Substitutions in a minibinder against a Nitrosocosmicus UspA family protein

The surface covered by the binder took in a helix near the target's N-terminus, the edge of its β-sheet at the C-terminal strand, and the histidine-rich stretch leading into that strand. The target was a nucleotide-binding protein of the UspA family from Nitrosocosmicus, and the binder was a 90-residue miniprotein. All structures and binding changes described here were computed, and none was measured.

Target sequence: MNSRILTPVDGSENSMRSLDHASFLSSKLDSKLTILYVLEIPPFVYIQSQKLVNSIMSELEKEAKTILENAVNSTKKYDLEPETIFLEGQNVGSIIIDYIEKNNFDYVTIGSRGRGKFKHAILGSVSHRVLHHSKIPVLVVK

Starting binder sequence: SFLEQLERVARRFARLLPELDGAEVTFRGPNYIVALSASPDPSLGPLSVELIARSSDPEARRDARRQARRLRREYGVQADARADPDDDDQ

Predicted complex (target, then binder):
């Protein structure tokens, strides 16, 4: 059974760069690549129209599908056929950690906003949670 | 054991990390994070190791420093310890 690499993406340049590194590793290690998008559900506390809430969610889901399509397309230069997973929730980092634990991944990739070997790194909150809570090795892409 | 996991991760990634500009691979040690990257000075070996403790955890900081020293002295591994000032436990 080939090893499995999970790559969370959010459409940012940092996440797409981490995906490129994960794609390279997937090719070199003959690993199965899974691209994960987690839609963070907005706090709708100030919106009382369910029709408006549904419309907002529909737009966010459409954007998520486009991000996943672009992510899959970016892996084609490595001749990969990645799996895509779409999840929704309010704590993105925890959702990613839970998904890793329930699905037996071997590696996860995350982007970093820092410099050097974590000496001056400022991670996004999702990446920071994954780095500190993952039970599997984490590839940190700068 | 720690040394077994370090050897396994290093063997898997040693030849790949130089190909990945600025990337590091990490895994959890006993009370610190272990990070491997391409060595900045390849004459000292292909990989550099950092043992990263939370700055709020003095025991982890001491353990990381001790293990880094052991890696350098007993195994010839480029290794250092540092504290991570940005700690998110939630």
């Amino acid at each position: 059974m080939n090893s499995r690499i999970l790559t969370p993406v959010d459409g940012s340049e940092n996440s797409m760069r981490s995906l490129d590194h994960a794609s390279f590793l997937s090719s070199k290690l003959d690993s199965k690549l899974t691209i994960l998008y987690v839609l963070e559900i907005p706090p709708f506390v100030y919106i009382q129209s369910q029709k408006l809430v549904n419309s907002i969610m529909s737009e966010l889901e459409k954007e998520a599908k486009t991000i996943l399509e672009n992510a899959v397309n970016s892996t084609k230069k490595y001749d990969l056929e990645p799996e895509t997973i779409f999840l929704e929730g309010q704590n993105v980092g925890s959702i990613i950690i839970d998904y890793i634990e329930k699905n037996n991944f071997d590696y996860v990739t995350i982007g970093s906003r820092g410099r050097g070997k974590f000496k001056h790194a400022i991670l996004g909150s999702v990446s920071h949670r994954v780095l500190h809570h993952s039970k599997i090795p984490v590839l940190v892409v700068k | 054991s720690f040394l077994e996991q370090l050897e396994r991760v290093a063997r898997r990634f040693a030849r790949l990390l130089p190909e990945l500009d600025g990337a590091e691979v990490t895994f959890r040690g006993p009370n610190y994070i272990v990070a491997l990257s391409a060595s900045p000075d390849p004459s000292l070996g292909p990989l550099s190791v950092e043992l990263i403790a939370r700055s709020s955890d003095p025991e982890a900081r001491r353990d990381a420093r001790r293990q880094a020293r052991r890696l350098r002295r007993e195994y010839g591994v480029q290794a250092d310890a540092r504290a991570d000032p940005d700690d998110d436990d939630q």

In the starting model, the binder's first helix and the loop after it lay against target Phe24, Leu25, Leu29 and Tyr107. The binder's first strand paired through backbone hydrogen bonds with target Val138 and Val140. Each mutant was made from, and compared with, the best design so far, called the current lead. Substitutions always refer to the binder.

Combining phenylalanine 13 to valine, glutamate 24 to lysine and glutamate 50 to asparagine severely compromised predicted affinity, and no reliable complex emerged. Binder Phe13, in the first helix, had rested on target Leu25 and Tyr107. Binder Glu24, in the first strand, had formed a salt bridge with target Lys142, which a lysine might repel, while Glu50 had no stable contact. This mutant alone could not apportion the loss, and the starting design remained the current lead.

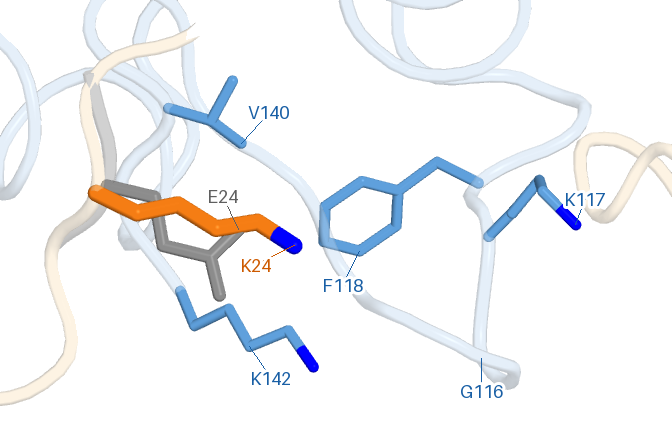
Glutamate 24 to lysine near target Lys117, Phe118, Val140 and Lys142, with the old side chain gray, the new one orange and target residues blue. In every panel, a dashed line is a polar contact in that particular model; the text counts only contacts that most of the models share.

Binding was evaluated for aspartate 88 to asparagine, which neither helped nor hurt in the prediction. This residue in the binder's tail had only grazed target Ser125 and His128. The asparagine held no contact, and binder Asp86 lost its backbone hydrogen bond to target His128, suggesting that the tail contributed little. The change was not kept.

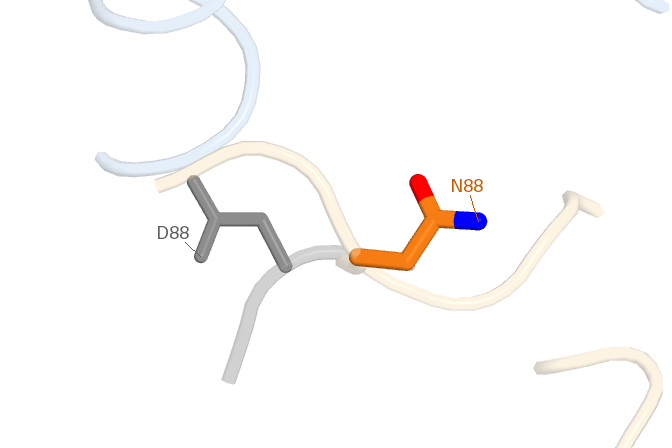
Aspartate 88 to asparagine, with the old binder laid onto the new pose and no target residue close enough to draw.

Predicted binding after phenylalanine 13 to valine, now made alone, deteriorated sharply. The model could no longer place the binder with confidence. Valine is hydrophobic but probably too short to fill the space the ring had occupied against target Leu25 and Tyr107. This discarded substitution was enough to account for the first mutant's result, leaving the effect of its companions unknown.

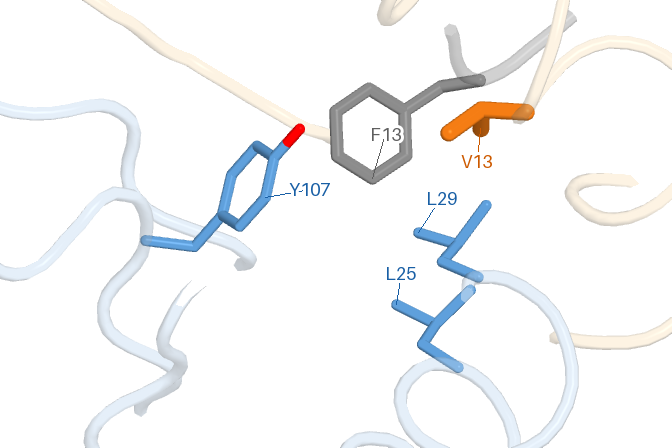
Phenylalanine 13 to valine beside target Leu25, Leu29 and Tyr107.

The pairing of isoleucine 33 to leucine with arginine 82 to tyrosine spared predicted affinity. On the binder's second strand, residue 33 traded target His132 for Leu131, and on the fourth, the previously unengaged residue 82 came to lie on target His120. Binder Ile52 also reached that histidine, and binder Glu50 gained a salt bridge to target Lys119. The added contacts brought no clear advantage, so the current lead stood.

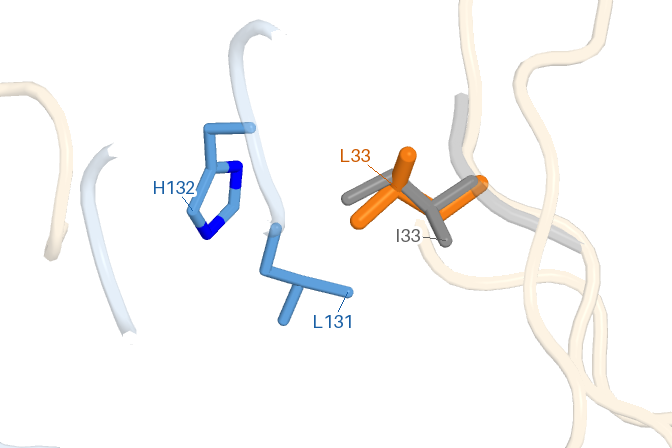
Isoleucine 33 to leucine near target Leu131 and His132.

Binding was modelled for leucine 17 to phenylalanine, glutamate 24 to glutamine and arginine 82 to aspartate, which together hurt it badly and left no trustworthy pose. Binder Leu17 had just brushed target Leu139, and a ring there may have crowded the first helix. Glutamine would also give up the salt bridge to target Lys142, whereas binder Arg82 had no lasting contact to lose. The cause was unresolved, and the mutant was dropped.

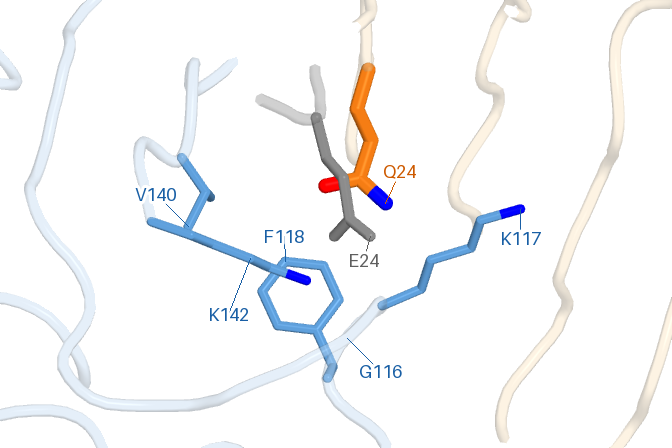
Glutamate 24 to glutamine, laid onto the earlier design's pose, near target Lys117, Phe118, Val140 and Lys142.

After leucine 16 to lysine, computed binding fell steeply. Binder Leu16 had nestled against target Leu25, Lys28 and Leu29, and the mutant found no convincing binding mode. Putting a positive charge among leucines and beside another lysine was probably costly, so Leu16 stayed.

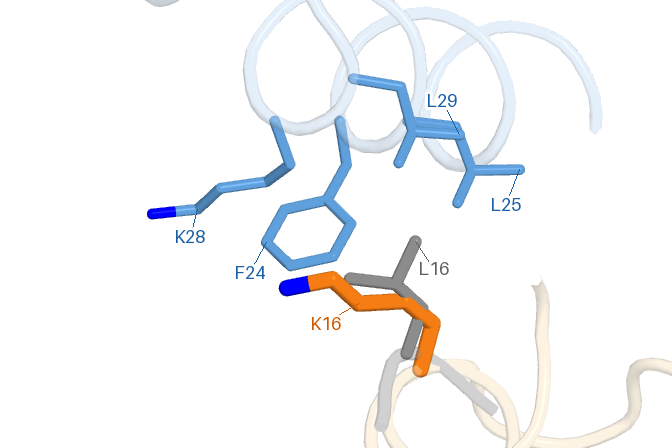
Leucine 16 to lysine among target Phe24, Leu25, Lys28 and Leu29.

The arginine 12 to glutamate substitution boosted predicted affinity. In the binder's first helix, the arginine had hydrogen-bonded to target Ser3 and Tyr107 and leaned on Leu29. The glutamate engaged only Tyr107, both hydrogen-bonding to it and packing against it. A carboxylate is a good acceptor for a tyrosine hydroxyl, and its charge may also have suited this lysine-bearing face. This mutant became the current lead.

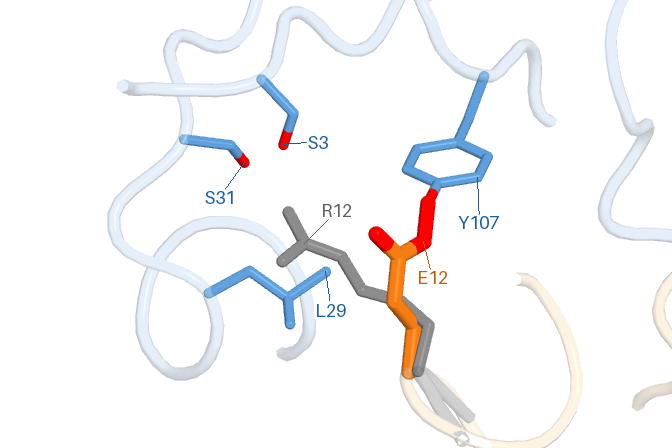
Arginine 12 to glutamate near target Ser3, Leu29, Ser31 and Tyr107.

Binding was assessed for leucine 20 to phenylalanine with arginine 28 to tyrosine, which greatly weakened it in the model, leaving the pose uncertain. Binder Leu20, in the loop after the first helix, had fitted against target His21, Phe24 and Leu25, where a ring might be too bulky. Binder Arg28, on the first strand, had only skimmed target His132, His133 and Ser134. Either substitution could have been responsible, and neither was kept.

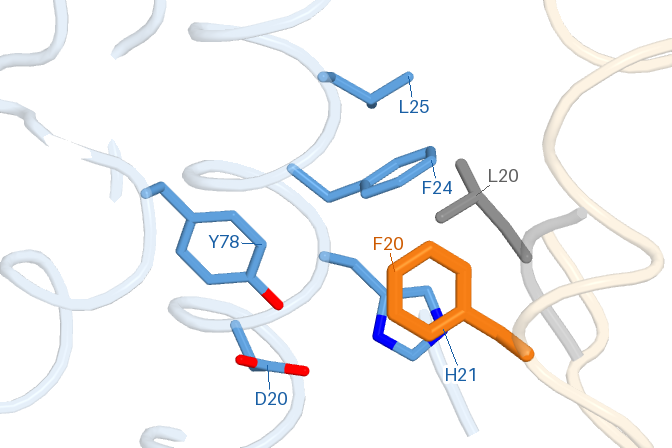
Leucine 20 to phenylalanine near target His21, Phe24, Leu25 and Tyr78.

Expected binding after glutamate 12 to valine, phenylalanine 13 to tyrosine and arginine 28 to tyrosine deteriorated greatly, with no dependable complex. Valine could not keep the side-chain hydrogen bond to target Tyr107, and tyrosine at binder position 13 would bring a hydroxyl to the hydrophobic contact with target Leu25. Tyrosine at binder position 28 recurred from the preceding mutant but was never tested alone. The current lead was unchanged.

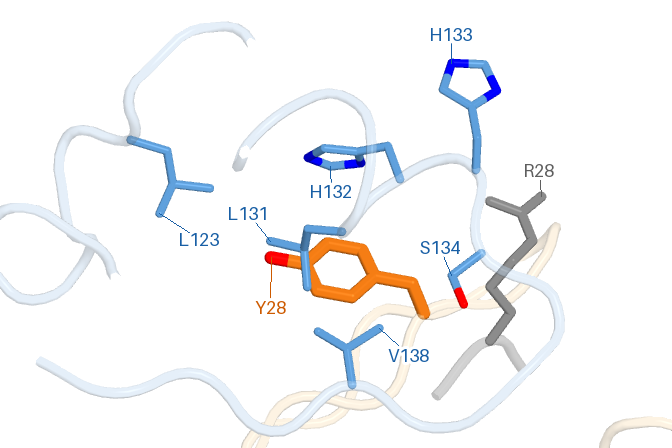
Arginine 28 to tyrosine, laid onto the earlier design's pose, near target Leu131, His132, His133 and Ser134.

The phenylalanine 13 to alanine substitution heavily compromised predicted affinity and was rejected. As with valine, the binder had no well-defined placement. Both results suggested that a large side chain was needed against target Leu25 and Tyr107.

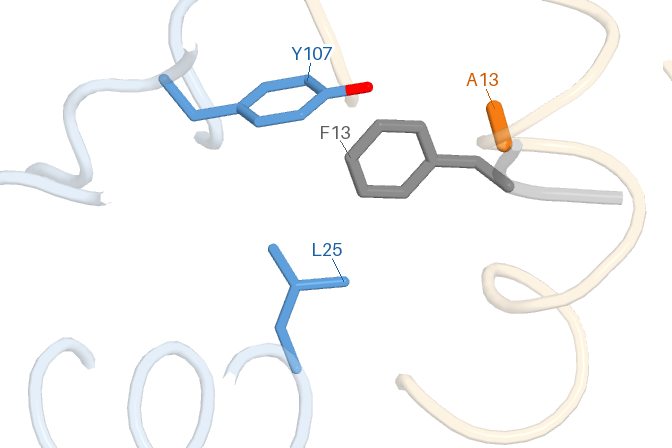
Phenylalanine 13 to alanine beside target Leu25 and Tyr107.

Binding was computed for aspartate 89 to serine, which made no appreciable difference. Neither residue made a persistent target contact from this position in the binder's tail, and the substitution was not carried forward.

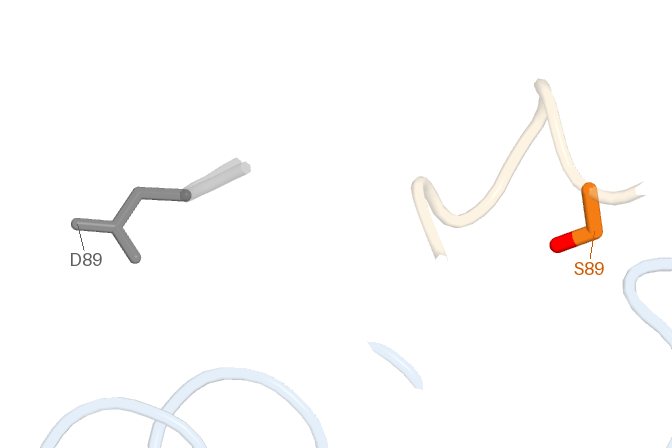
Aspartate 89 to serine, with the old binder laid onto the new pose and no target residue near enough to show.

Predicted binding after phenylalanine 27 to leucine and arginine 69 to glutamate improved. On the binder's first strand, leucine took over the ring's contact with target Pro137, and binder Ala23 gained a contact with target Leu139. Residue 69, in the second helix, had no stable target contact in either form. The smaller side chain may have let the strand settle, or the added negative charge may have helped at a distance. Both substitutions entered the current lead.

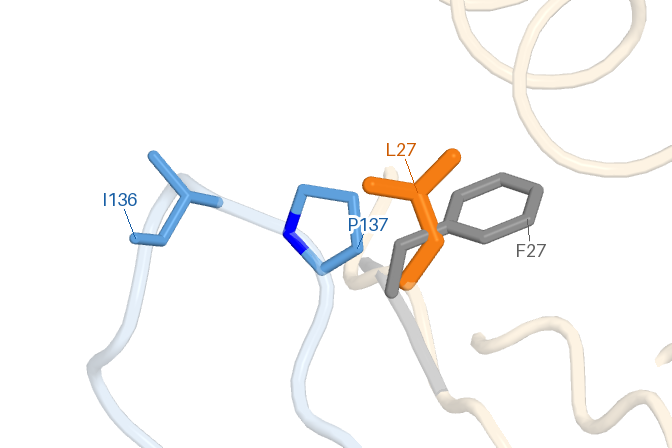
Phenylalanine 27 to leucine beside target Ile136 and Pro137.

The threonine 26 to valine substitution raised predicted affinity. This first-strand residue kept its backbone pairing with target Val138 and its contact with Leu131, and now also reached target Phe118. Exchanging a hydroxyl for a methyl preserved the branched shape that suits strands and probably matched these hydrophobic neighbors better. The gain came although binder Asp21, Gly22 and Ala23 lost their contacts with target His21, Lys142 and Leu139, respectively. Val26 was carried forward.

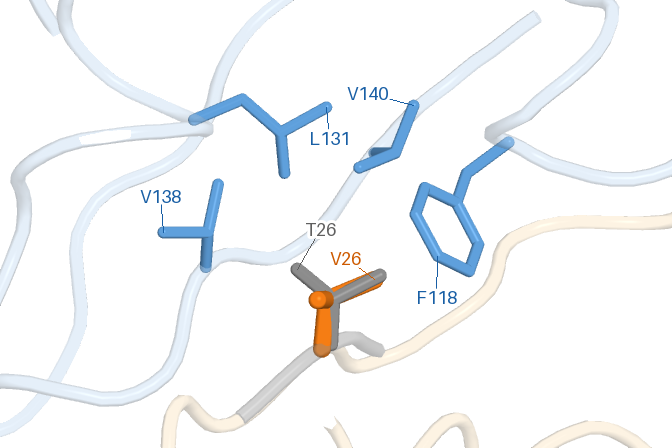
Threonine 26 to valine among target Phe118, Leu131, Val138 and Val140.

Binding was evaluated for glutamate 12 to proline, glutamate 24 to leucine and arginine 28 to asparagine, which hurt it severely in the prediction. Proline lost the hydrogen bond to target Tyr107 and may have distorted the binder's helix. Binder Leu24 stayed paired with target Val140 but lost the glutamate's contacts with Lys117 and Phe118. Binder Asn28 still lay on target His132, hydrogen-bonding to the backbone of Leu131 and Ser134 instead of His132. Proline was a plausible but unproven cause, and the mutant was set aside.

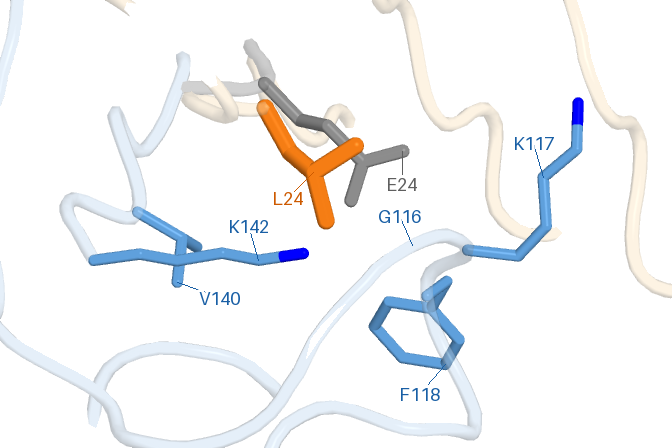
Glutamate 24 to leucine near target Lys117, Phe118, Val140 and Lys142.

Modelled binding after glutamate 24 to valine and arginine 28 to lysine remained comparable. Binder Val24 kept only the backbone pairing with target Val140, while binder Lys28 reproduced the arginine's packing and hydrogen bond at target His132. The glutamate's side chain therefore seemed dispensable in this setting. The current lead was retained.

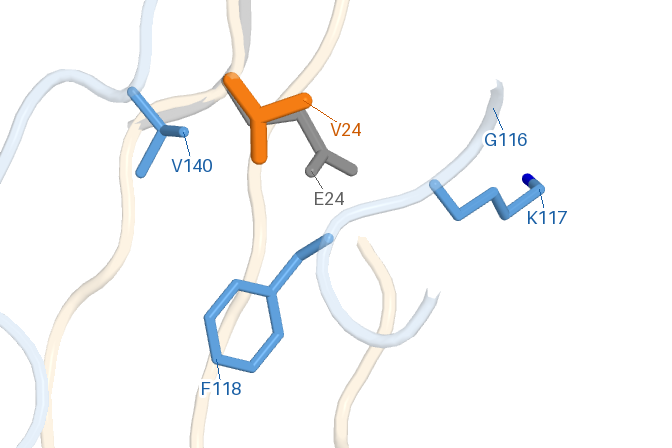
Glutamate 24 to valine near target Gly116, Lys117, Phe118 and Val140.

Combining leucine 27 to methionine, aspartate 63 to glutamate and glutamine 67 to aspartate boosted predicted affinity. Methionine lay on target Pro137 as leucine had, and binder Val9 lost its contact with that proline. Residues 63 and 67, in the binder's second helix, had no steady target contact before or after. The contacts did not explain the gain, and all three substitutions passed into the current lead.

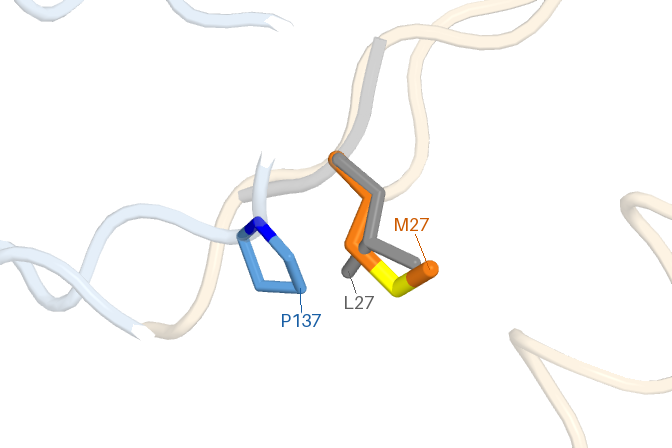
Leucine 27 to methionine beside target Pro137.

Binding was modelled for glutamate 19 to leucine with alanine 35 to tyrosine, which neither helped nor hurt. At the end of the binder's first helix, leucine rested on target Phe24 as glutamate had. On the second strand, tyrosine only grazed target Phe118, where alanine had packed, and elsewhere binder Gln5 reached target Pro137. Extra hydrophobic bulk seemed to add little, and neither change was adopted.

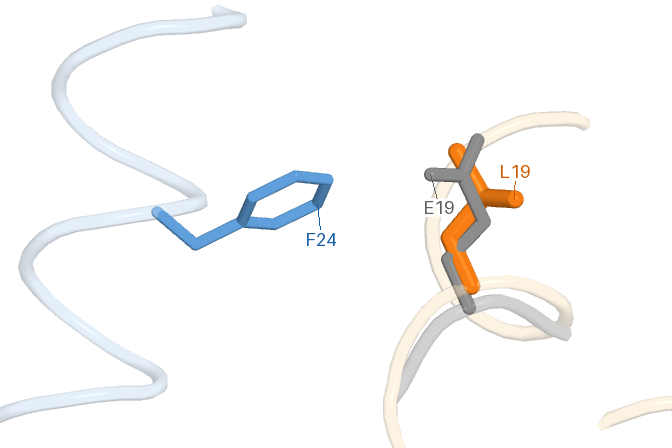
Glutamate 19 to leucine beside target Phe24.

Predicted binding after phenylalanine 2 to leucine, glutamate 24 to valine and isoleucine 33 to aspartate stayed about level. Binder residue 2 remained unengaged, and Val24 again held only the backbone pairing with target Val140. Binder Asp33 gave up the isoleucine's contact with target Phe118, perhaps offset by binder Gln5 and Val9 settling on target Pro137. The current lead stood.

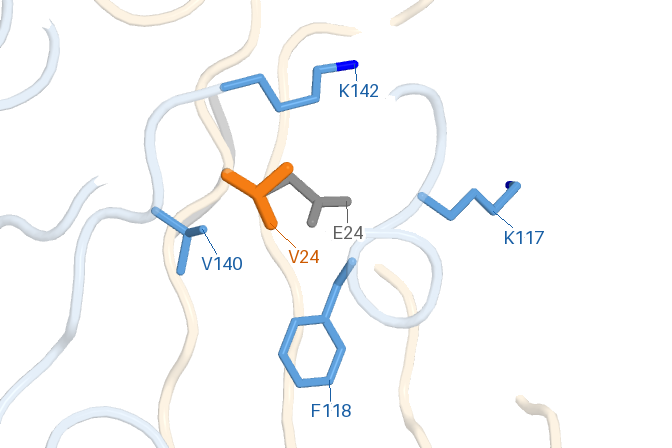
Glutamate 24 to valine near target Lys117, Phe118, Val140 and Lys142.

The combination of arginine 8 to phenylalanine, aspartate 84 to glutamate and aspartate 88 to tyrosine spared predicted affinity. Binder Phe8 made a glancing new contact with target Tyr107, and Tyr88 in the tail found no partner. On the binder's fourth strand, Glu84 kept the salt bridge to target Lys119 and added packing against it, suggesting that either acid could serve. The mutant was not kept.

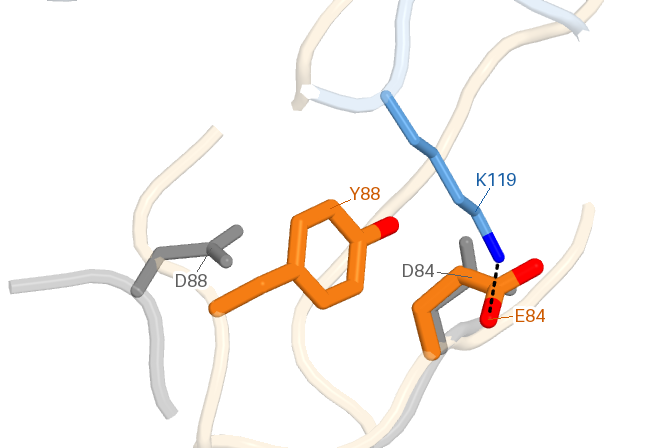
Aspartate 84 to glutamate and aspartate 88 to tyrosine, with target Lys119.

The best design overall carried Glu12, Val26, Met27, Glu63, Asp67 and Glu69. It was predicted to bind far better than the starting design, with a confidently modelled interface.

Final binder sequence: SFLEQLERVAREFARLLPELDGAEVVMRGPNYIVALSASPDPSLGPLSVELIARSSDPEARREARRDAERLRREYGVQADARADPDDDDQ

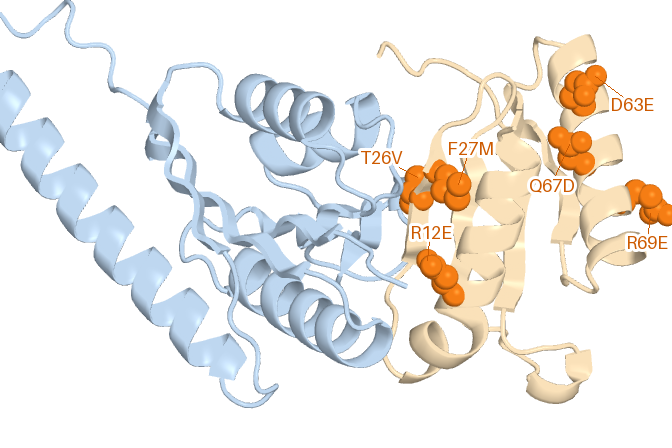
The whole final complex, with the target pale blue, the binder pale orange and side chains that differ from the start as orange spheres.

The predictions favored a binder with a hydrophobic helix face and a strand paired with target Val138 and Val140. On the helix, they favored phenylalanine at binder position 13 against target Leu25 and Tyr107, leucine at 16 against Leu25, Lys28 and Leu29, and glutamate at 12 to hydrogen-bond with Tyr107. Leucine at binder position 20 covered target His21, Phe24 and Leu25, though it was never varied alone.

On the strand, the predictions favored valine at binder position 26 against target Phe118 and Leu131. Leucine or methionine at 27 suited target Pro137, and arginine or lysine at 28 suited His132, on evidence from combined substitutions. Position 24 tolerated valine with its backbone pairing intact. Binder Ile33, Ala35 and Ile52 surrounded target Phe118, while binder Glu50 and Asp84 met target Lys117 and Lys119. Every improved mutant either added negative charge or added hydrophobic contact at position 26, although a general benefit of charge was not established.

The clearest things to avoid, by these predictions, were a small side chain at binder position 13 and a lysine at 16. Proline at 12, phenylalanine at 17 or 20 and tyrosine at 13 or 28 were suspect, having appeared only in combinations with much poorer predicted binding. Changes in the binder's tail offered no predicted gain.